Nanobody design against a Streptomyces HNH nuclease domain-containing protein

The target was an HNH nuclease domain-containing protein from Streptomyces, possibly a single domain of it: MEREAYTRKEIGERDGWECGHCLTPVPREADPRDPRAPQVDHITAVVQGGADTRDNVTISHRYCNADRWGLGRRCTPAQAGERLARAVVVYEARRGAAR

The starting binder was this nanobody, numbered sequentially along its chain: QVQLVESGGGLVQAGDSLRLSCAASGRIPSSGILGWFRQALGKEREFVAVIKWLDDSTYYTDSVKGRFTISRDNAKNTVYLQMNSLKPEDTAVYYCARGPRAAGGDYSNPDNVGYWGQGTQVTVSS

Here is the predicted structure of the unmutated complex.
């Protein structure tokens, strides 16, 4: 199995800090629970035979990564951005009300 | 947010050449994927050509192979479509397009396009 070493910063700089799903900006730092938080995402999942290489990864938002794989929906980049925006509203409301 | 502005369209005769340009308003990252689609009157938008910014690899729809060449100028954030040996059936509005990396190489599907230009008309008379 082919494997390369890379960092989130390296992949983010390569990708212009633009989410590989929705094509909107990814912050370089964020609260780990924030839907906007930066992640390095496999384009083809490793468990499905995707290589752990620079060719097979992209910078992404935490939510856009999870939405793609966990929610069973396929959507355009614009639709992904809209769903992210709604997730951010919920996150901010809960953070403002937090315990 | 990326804006794409096409230019270079016009009215030409069959057999002529024309070069389209697409200027991106923001910096294109090295992993950027840009291309051209076209839409003839009464038809659906169809894939023409794509270039990957990282390595200049290209792919073309069969009807334009050997006649059209996609290229880029990284310093100008610009993608070009050189159209040679133009035919009346090439008449269409040509759209610059940018796709997401996560589409996994499916560049020909317009549903995977993230940003469209406004289009430039190309008309090829007999």
């Amino acid at each position: 199995m082919e494997r390369e070493a890379y960092t989130r910063k390296e992949i983010g700089e390569r990708d212009g800090w633009e989410c590989g799903h929705c094509l909107t900006p990814v912050p370089r730092e964020a609260d780990p629970r924030d839907p906007r938080a930066p992640q390095v995402d496999h384009i083809t999942a490793v468990v499905q035979g995707g290589a752990d290489t620079r060719d097979n990864v992209t910078i992404s938002h935490r939510y856009c990564n999870a939405d793609r794989w966990g929610l069973g929906r396929r959507c355009t980049p614009a639709q992904a951005g809209e769903r992210l925006a709604r997730a951010v509203v919920v996150y901010e409301a809960r953070r403002g009300a937090a315990r | 947010q990326v804006q794409l502005v096409e230019s270079g369209g016009g009215l030409v005769q069959a057999g002529d050449s024309l070069r389209l340009s697409c200027a991106a308003s923001g910096r294109i990252p090295s992993s950027g994927i840009l291309g051209w689609f076209r839409q003839a009157l009464g038809k659906e938008r169809e894939f023409v050509a794509v270039i990957k910014w990282l390595d200049d690899s290209t792919y073309y729809t069969d009807s334009v192979k050997g006649r059209f060449t996609i290229s880029r100028d990284n310093a100008k954030n610009t993608v070009y479509l050189q159209m040679n040996s133009l035919k009346p059936e090439d008449t269409a509005v040509y759209y610059c397009a940018r796709g997401p990396r996560a589409a996994g190489g499916d560049y020909s599907n317009p549903d995977n396009v993230g940003y469209w230009g406004q289009g430039t008309q190309v008309t090829v008379s007999s």

All structures and effects on binding were computed rather than measured, so they are plausible estimates at best.

In trial 1, putting Leu34Met and Gly99Asp into the binder lowered predicted affinity relative to the reference, the best design so far. Binder Leu34 in CDR1 had no stable target contact, and Gly99 in CDR3 only grazed target Leu23. The variant could not be placed reliably on the target, leaving the cause unclear.

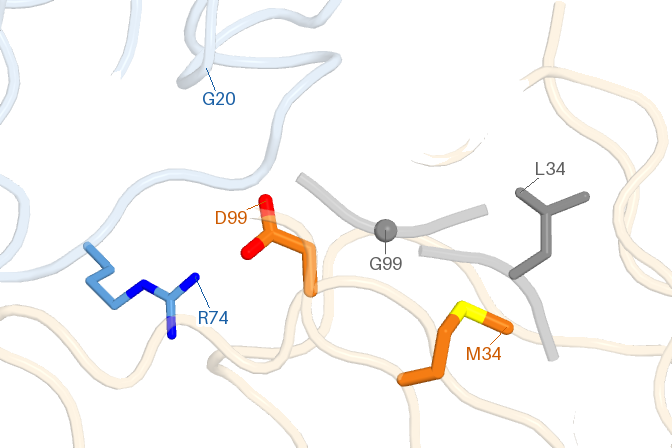
Gly99Asp and Leu34Met with target Gly20 and Arg74; in close-ups, old side chains are gray, new ones orange and target residues blue. Here and below, any dashes link polar atoms that lie close in one sampled model; some don't hold up in repeat predictions, and the text doesn't count them.

In trial 2, Arg101Tyr with Tyr115Ala was estimated to diminish binding. In CDR3, binder Arg101 had formed a salt bridge with target Asp15 and hydrogen bonds to Thr58 and the Glu18 and Gly20 backbones. Binder Tyr115 had rested against target Leu23 and hydrogen-bonded to its backbone. Either replacement could have cost contacts, but no dependable complex emerged to show this.

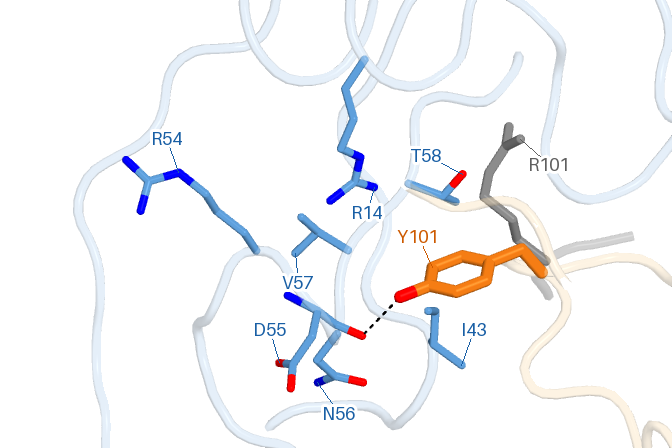
Arg101Tyr with target Arg14, Ile43 and Arg54 through Thr58.

Judged against the reference, Arg98His with Tyr115Trp in trial 3 conferred poorer predicted binding. Binder Arg98 in CDR3 had formed a salt bridge with target Glu18, which a shorter, mostly neutral histidine would struggle to keep. The variant's position was uncertain, and the tryptophan may also have mattered.

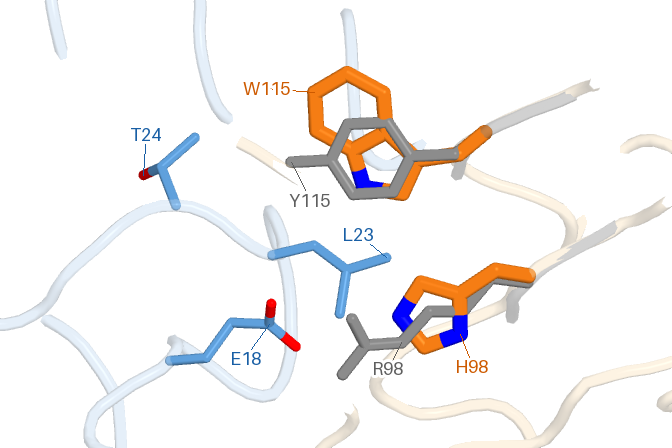
Tyr115Trp and Arg98His, overlaid on the reference pose, with target Glu18, Leu23 and Thr24.

Trial 4 tested Arg101Glu with Ala102Leu, and the computed verdict was detrimental. Binder Ala102 in CDR3 had shared a backbone hydrogen bond with target Gly20 and lain against His21. Leucine may have crowded this spot, or glutamate repelled target Asp15, but the modelled arrangement was too uncertain to tell.

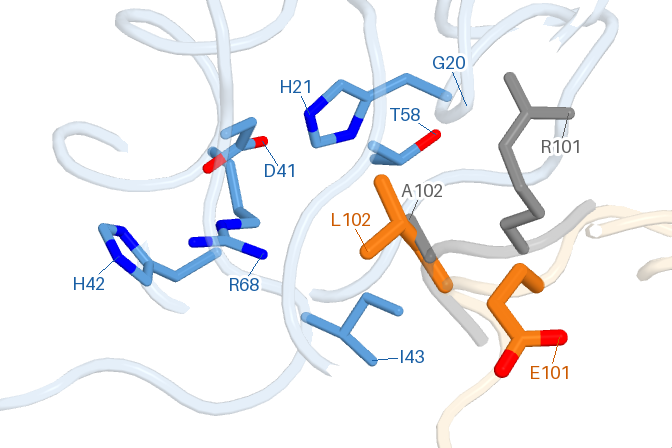
Ala102Leu and Arg101Glu with target residues including Gly20, His21, Ile43 and Thr58.

In trial 5, Pro29Tyr gave weaker predicted binding than the reference. Binder Pro29 in CDR1 had sat against target Asp15. No reliable pose was found with tyrosine, which may have been too bulky or lacked proline's control of the loop.

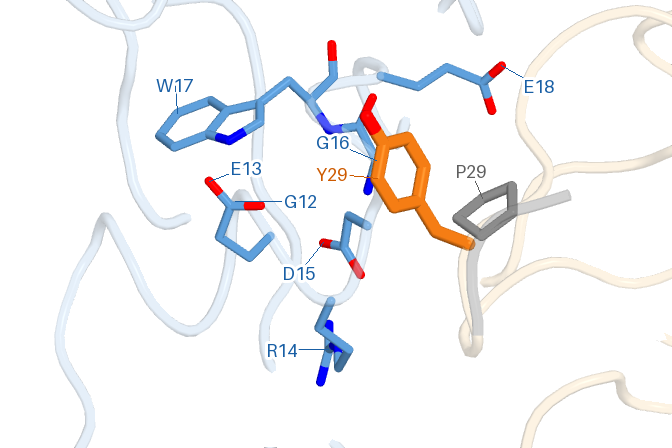
Pro29Tyr, overlaid on the reference pose, with target Gly12 through Glu18.

The Ser30Gly variant of trial 6 brought no appreciable gain or loss in predicted binding and was not kept. This CDR1 position lost its side-chain hydrogen bond to target Arg14 but retained the one between backbones, while binder Pro100 gained contact with target His21. The hydroxyl seemed dispensable.

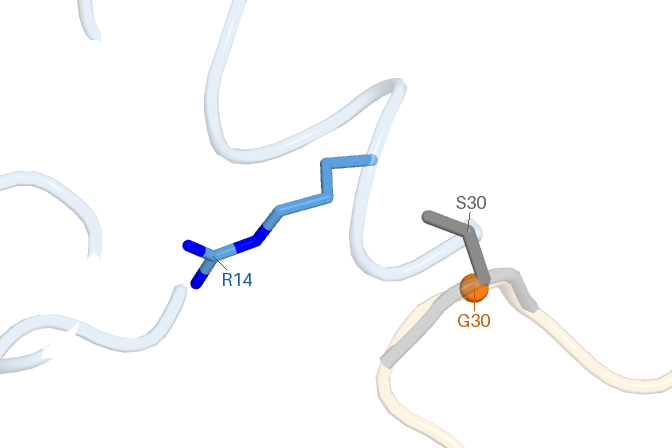
Ser30Gly with target Arg14.

When Gly32Ala in CDR1 and Trp53Phe in CDR2 entered the binder in trial 7, predicted affinity rose, and the variant became the reference. Neither position contacted the target consistently, before or after. Binder Leu54 newly met target Asp55, and binder Pro100 met target His21, suggesting an indirect effect on loop shape from either replacement or both.

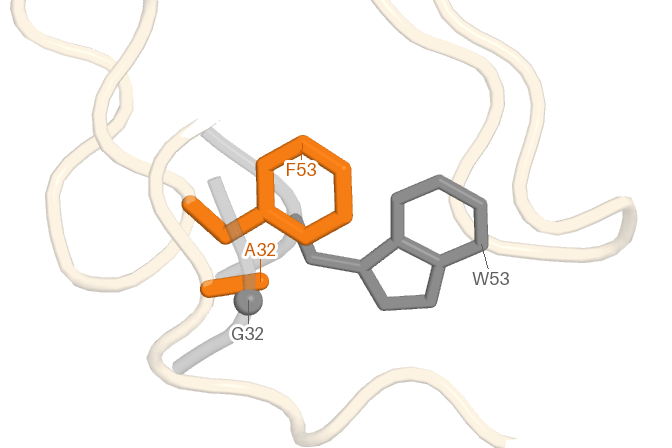
Gly32Ala and Trp53Phe, with no target residue close enough to draw.

In trial 8, Ser31Asp with Arg101Ser was estimated to diminish binding greatly. Binder Ser31 in CDR1 had touched target Arg14 and hydrogen-bonded to Asp15. The variant had no trustworthy placement, but aspartate would plausibly repel Asp15, and serine at 101 lacked arginine's reach and charge.

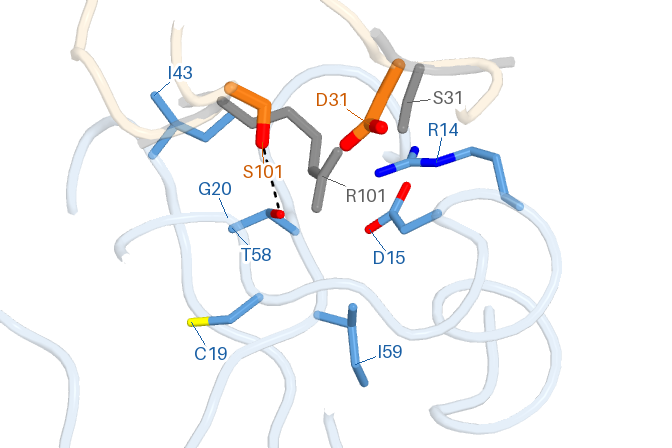
Arg101Ser and Ser31Asp with target residues including Arg14, Asp15, Gly20 and Thr58.

Against the reference, Gly99Tyr with Tyr115Arg in trial 9 conferred far better predicted binding, and both were carried forward. Binder Arg115 preserved tyrosine's packing and hydrogen bond with target Leu23 and added a salt bridge to Glu18, whereas binder Tyr99, like glycine, only brushed Leu23. Among other shifts, binder Pro29 reached target Gly16 and binder Arg98 reached Leu23, while binder Arg101 stopped packing against Asp15. The new salt bridge was an attractive explanation, but neither replacement was tested alone.

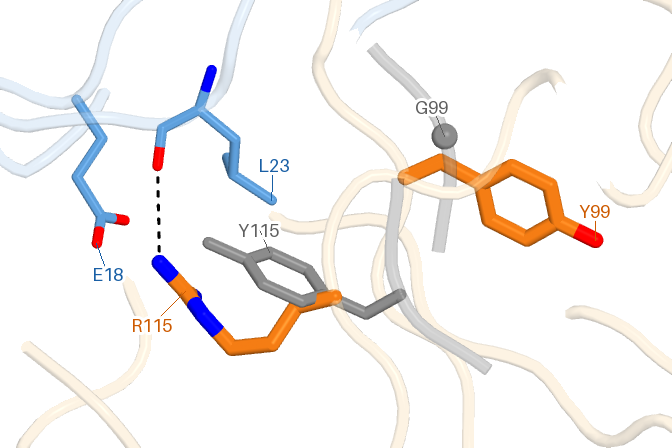
Tyr115Arg and Gly99Tyr with target Glu18 and Leu23.

Trial 10 tested Gly105Pro; the computed verdict was beneficial, making this the reference. Neither residue at this CDR3 position held a steady target contact, but binder Ala102 gained packing against target Ile43. Proline restricts the backbone and may have steadied a useful loop shape.

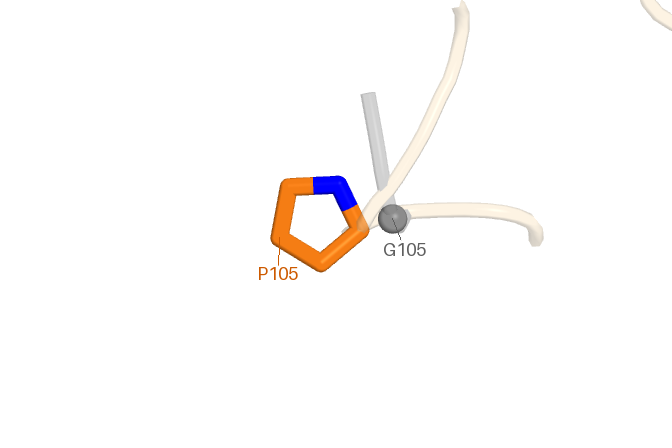
Gly105Pro, with no target residue near enough to show.

In trial 11, Pro29His with Asp111Tyr gave weaker modelled binding than the reference. Binder His29 kept proline's contacts with target Asp15 and Gly16 and added Glu18, while CDR3 position 111 still only skimmed target Thr76 and Pro77. However, binder Ser31 lost its hydrogen bond to the target Arg14 backbone, and binder Arg98 and Pro100 lost packing against target Leu23 and Gly20, respectively. These losses may have outweighed the added contact.

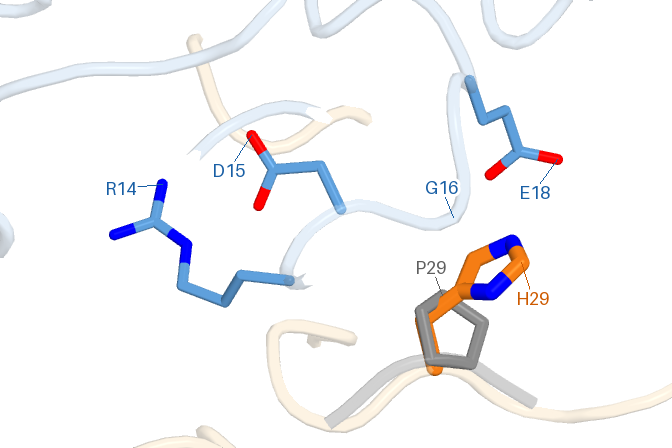
Pro29His with target Arg14, Asp15, Gly16 and Glu18.

The Leu54Met variant of trial 12 left predicted binding about level, and the reference stood. Both side chains at this CDR2 position scarcely reached target Arg14, so the exchange probably had little to alter.

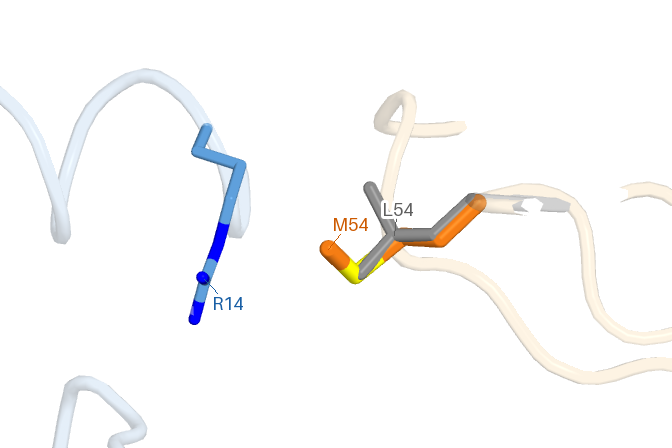
Leu54Met with target Arg14.

When Pro29Asp was introduced in trial 13, predicted affinity fell sharply. Binder Asp29 still touched target Asp15 but lost Gly16, and its negative charge lay near both Asp15 and Glu18. Binder Arg101 regained a salt bridge to target Asp15 but lost packing against Arg14 and a hydrogen bond to Arg54. Repulsion probably compounded the loss of proline's shape.

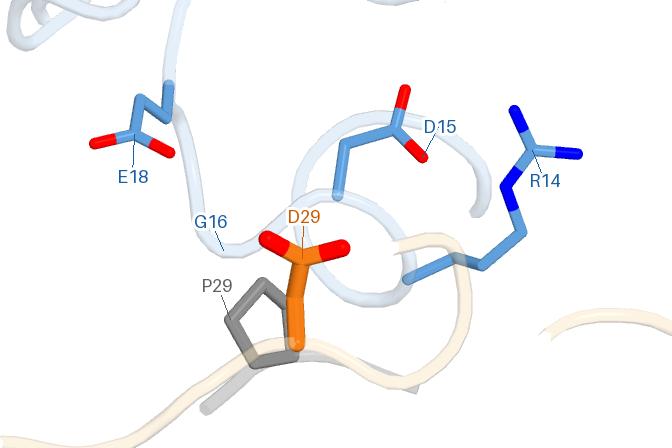
Pro29Asp with target Arg14, Asp15, Gly16 and Glu18.

In trial 14, Arg98Phe was estimated to reduce binding. Phenylalanine maintained contact with target Leu23 but gave up the salt bridge to Glu18. Contacts gained by binder Ser30, Leu54 and Ala102 did not compensate, suggesting that the charge at 98 mattered.

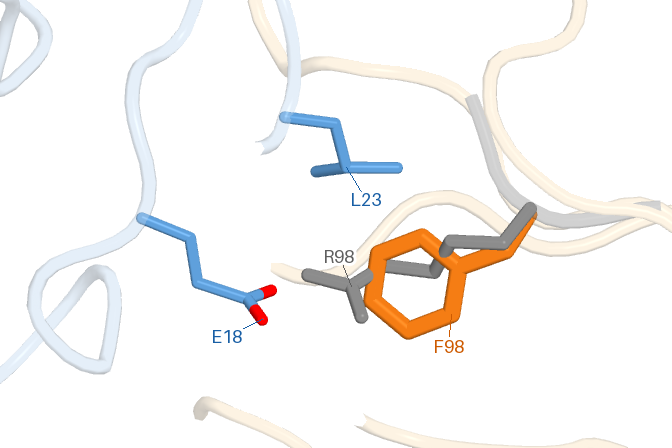
Arg98Phe with target Glu18 and Leu23.

Compared with the reference, Arg98Lys with Arg101Gln in trial 15 conferred diminished predicted binding. Binder Lys98 preserved the contacts with target Glu18 and Leu23. In the reference, binder Arg101 lay against target Arg14, Ile43 and Thr58 and hydrogen-bonded to the backbones of Gly20, Arg54, Asp55 and Val57. Glutamine retained only the Gly20 and Thr58 contacts, making it the likelier cause, although it was not isolated.

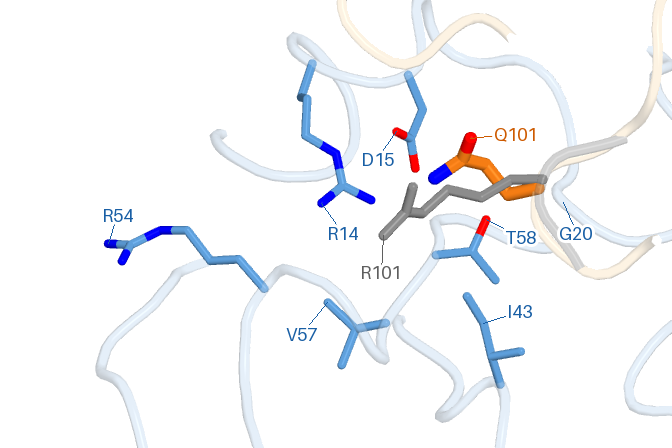
Arg101Gln with target residues including Gly20, Ile43, Arg54, Val57 and Thr58.

Trial 16 tested Leu54Ile with Gly114Lys; the computed effect was inconsequential, and neither was retained. Binder Ile54 pressed against target Arg14, which leucine had only grazed. In CDR3, Lys114 turned glancing contacts with target Leu23 and Pro77 into packing, and also touched Cys22 and hydrogen-bonded to its backbone. Why these additions brought no benefit was unclear.

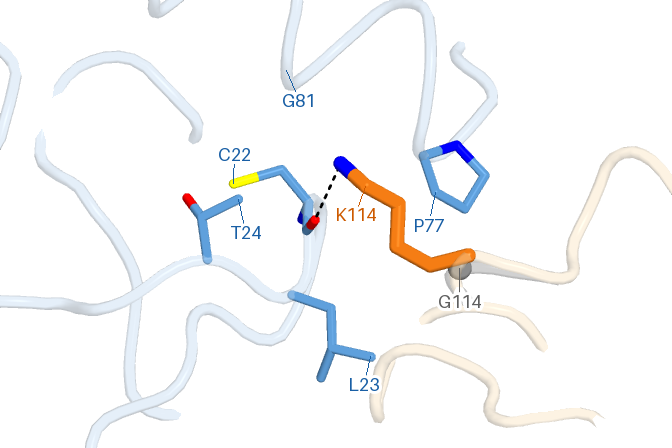
Gly114Lys with target residues including Cys22, Leu23 and Pro77.

In trial 17, Arg101His with Arg115Trp gave far weaker predicted binding than the reference. Binder His101 hydrogen-bonded to target Arg14 and Val57 but lost Ile43 and the bonds to Gly20, Arg54 and Asp55. Binder Trp115 still lay against target Leu23, without the hydrogen bond or the Glu18 salt bridge. Losses at either site could have contributed.

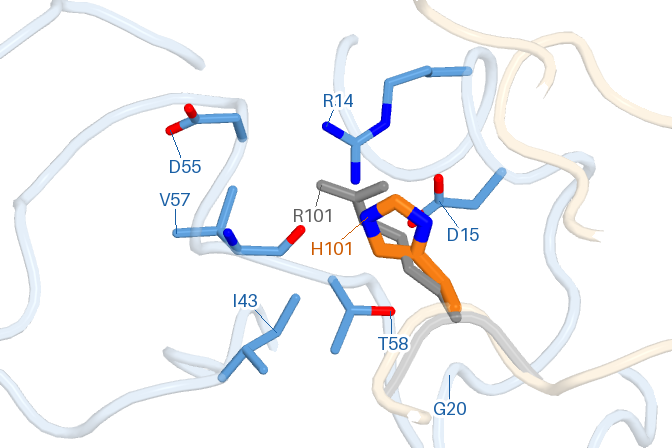
Arg101His with target residues including Arg14, Ile43, Val57 and Thr58.

The best design came from trial 10 and carried Gly32Ala, Trp53Phe, Gly99Tyr, Gly105Pro and Tyr115Arg. It had a confidently modelled interface and was predicted to bind far better than the start: QVQLVESGGGLVQAGDSLRLSCAASGRIPSSAILGWFRQALGKEREFVAVIKFLDDSTYYTDSVKGRFTISRDNAKNTVYLQMNSLKPEDTAVYYCARYPRAAGPDYSNPDNVGRWGQGTQVTVSS

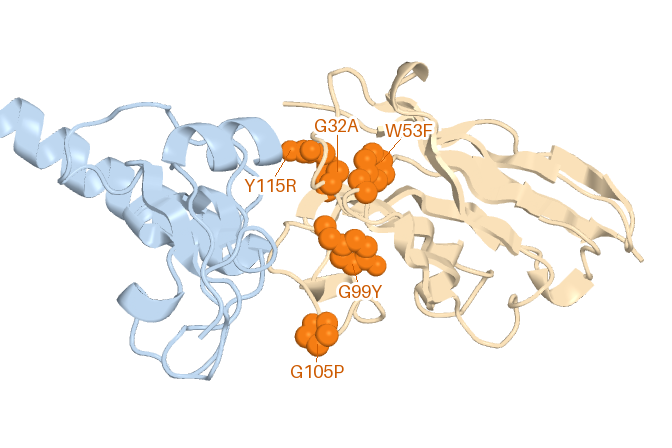
The whole final complex, with the target pale blue, the binder pale orange and side chains that differ from the start as orange spheres.

The predictions favored an interface carried mainly by CDR3. Long, positive side chains at binder positions 98 and 115 paired with target Glu18 while lying against Leu23. Arginine suited binder position 101, probably because it could donate hydrogen bonds to the target backbone at Arg54, Asp55 and Val57; every variant lacking it fared worse, though each had a second replacement. Compact binder Pro100 and Ala102 fitted around target Gly20, while in CDR1, rigid Pro29 and small, polar Ser31 met target Arg14 through Gly16.

Away from close contact, the predictions favored binder Pro105 and the Ala32 and Phe53 pair, perhaps for loop shape, while Tyr99 was favored only as tested, alongside Arg115. They argued against acidic side chains facing target Asp15 and Glu18, aromatic rings at binder position 29, and trading the interface arginines for neutral residues.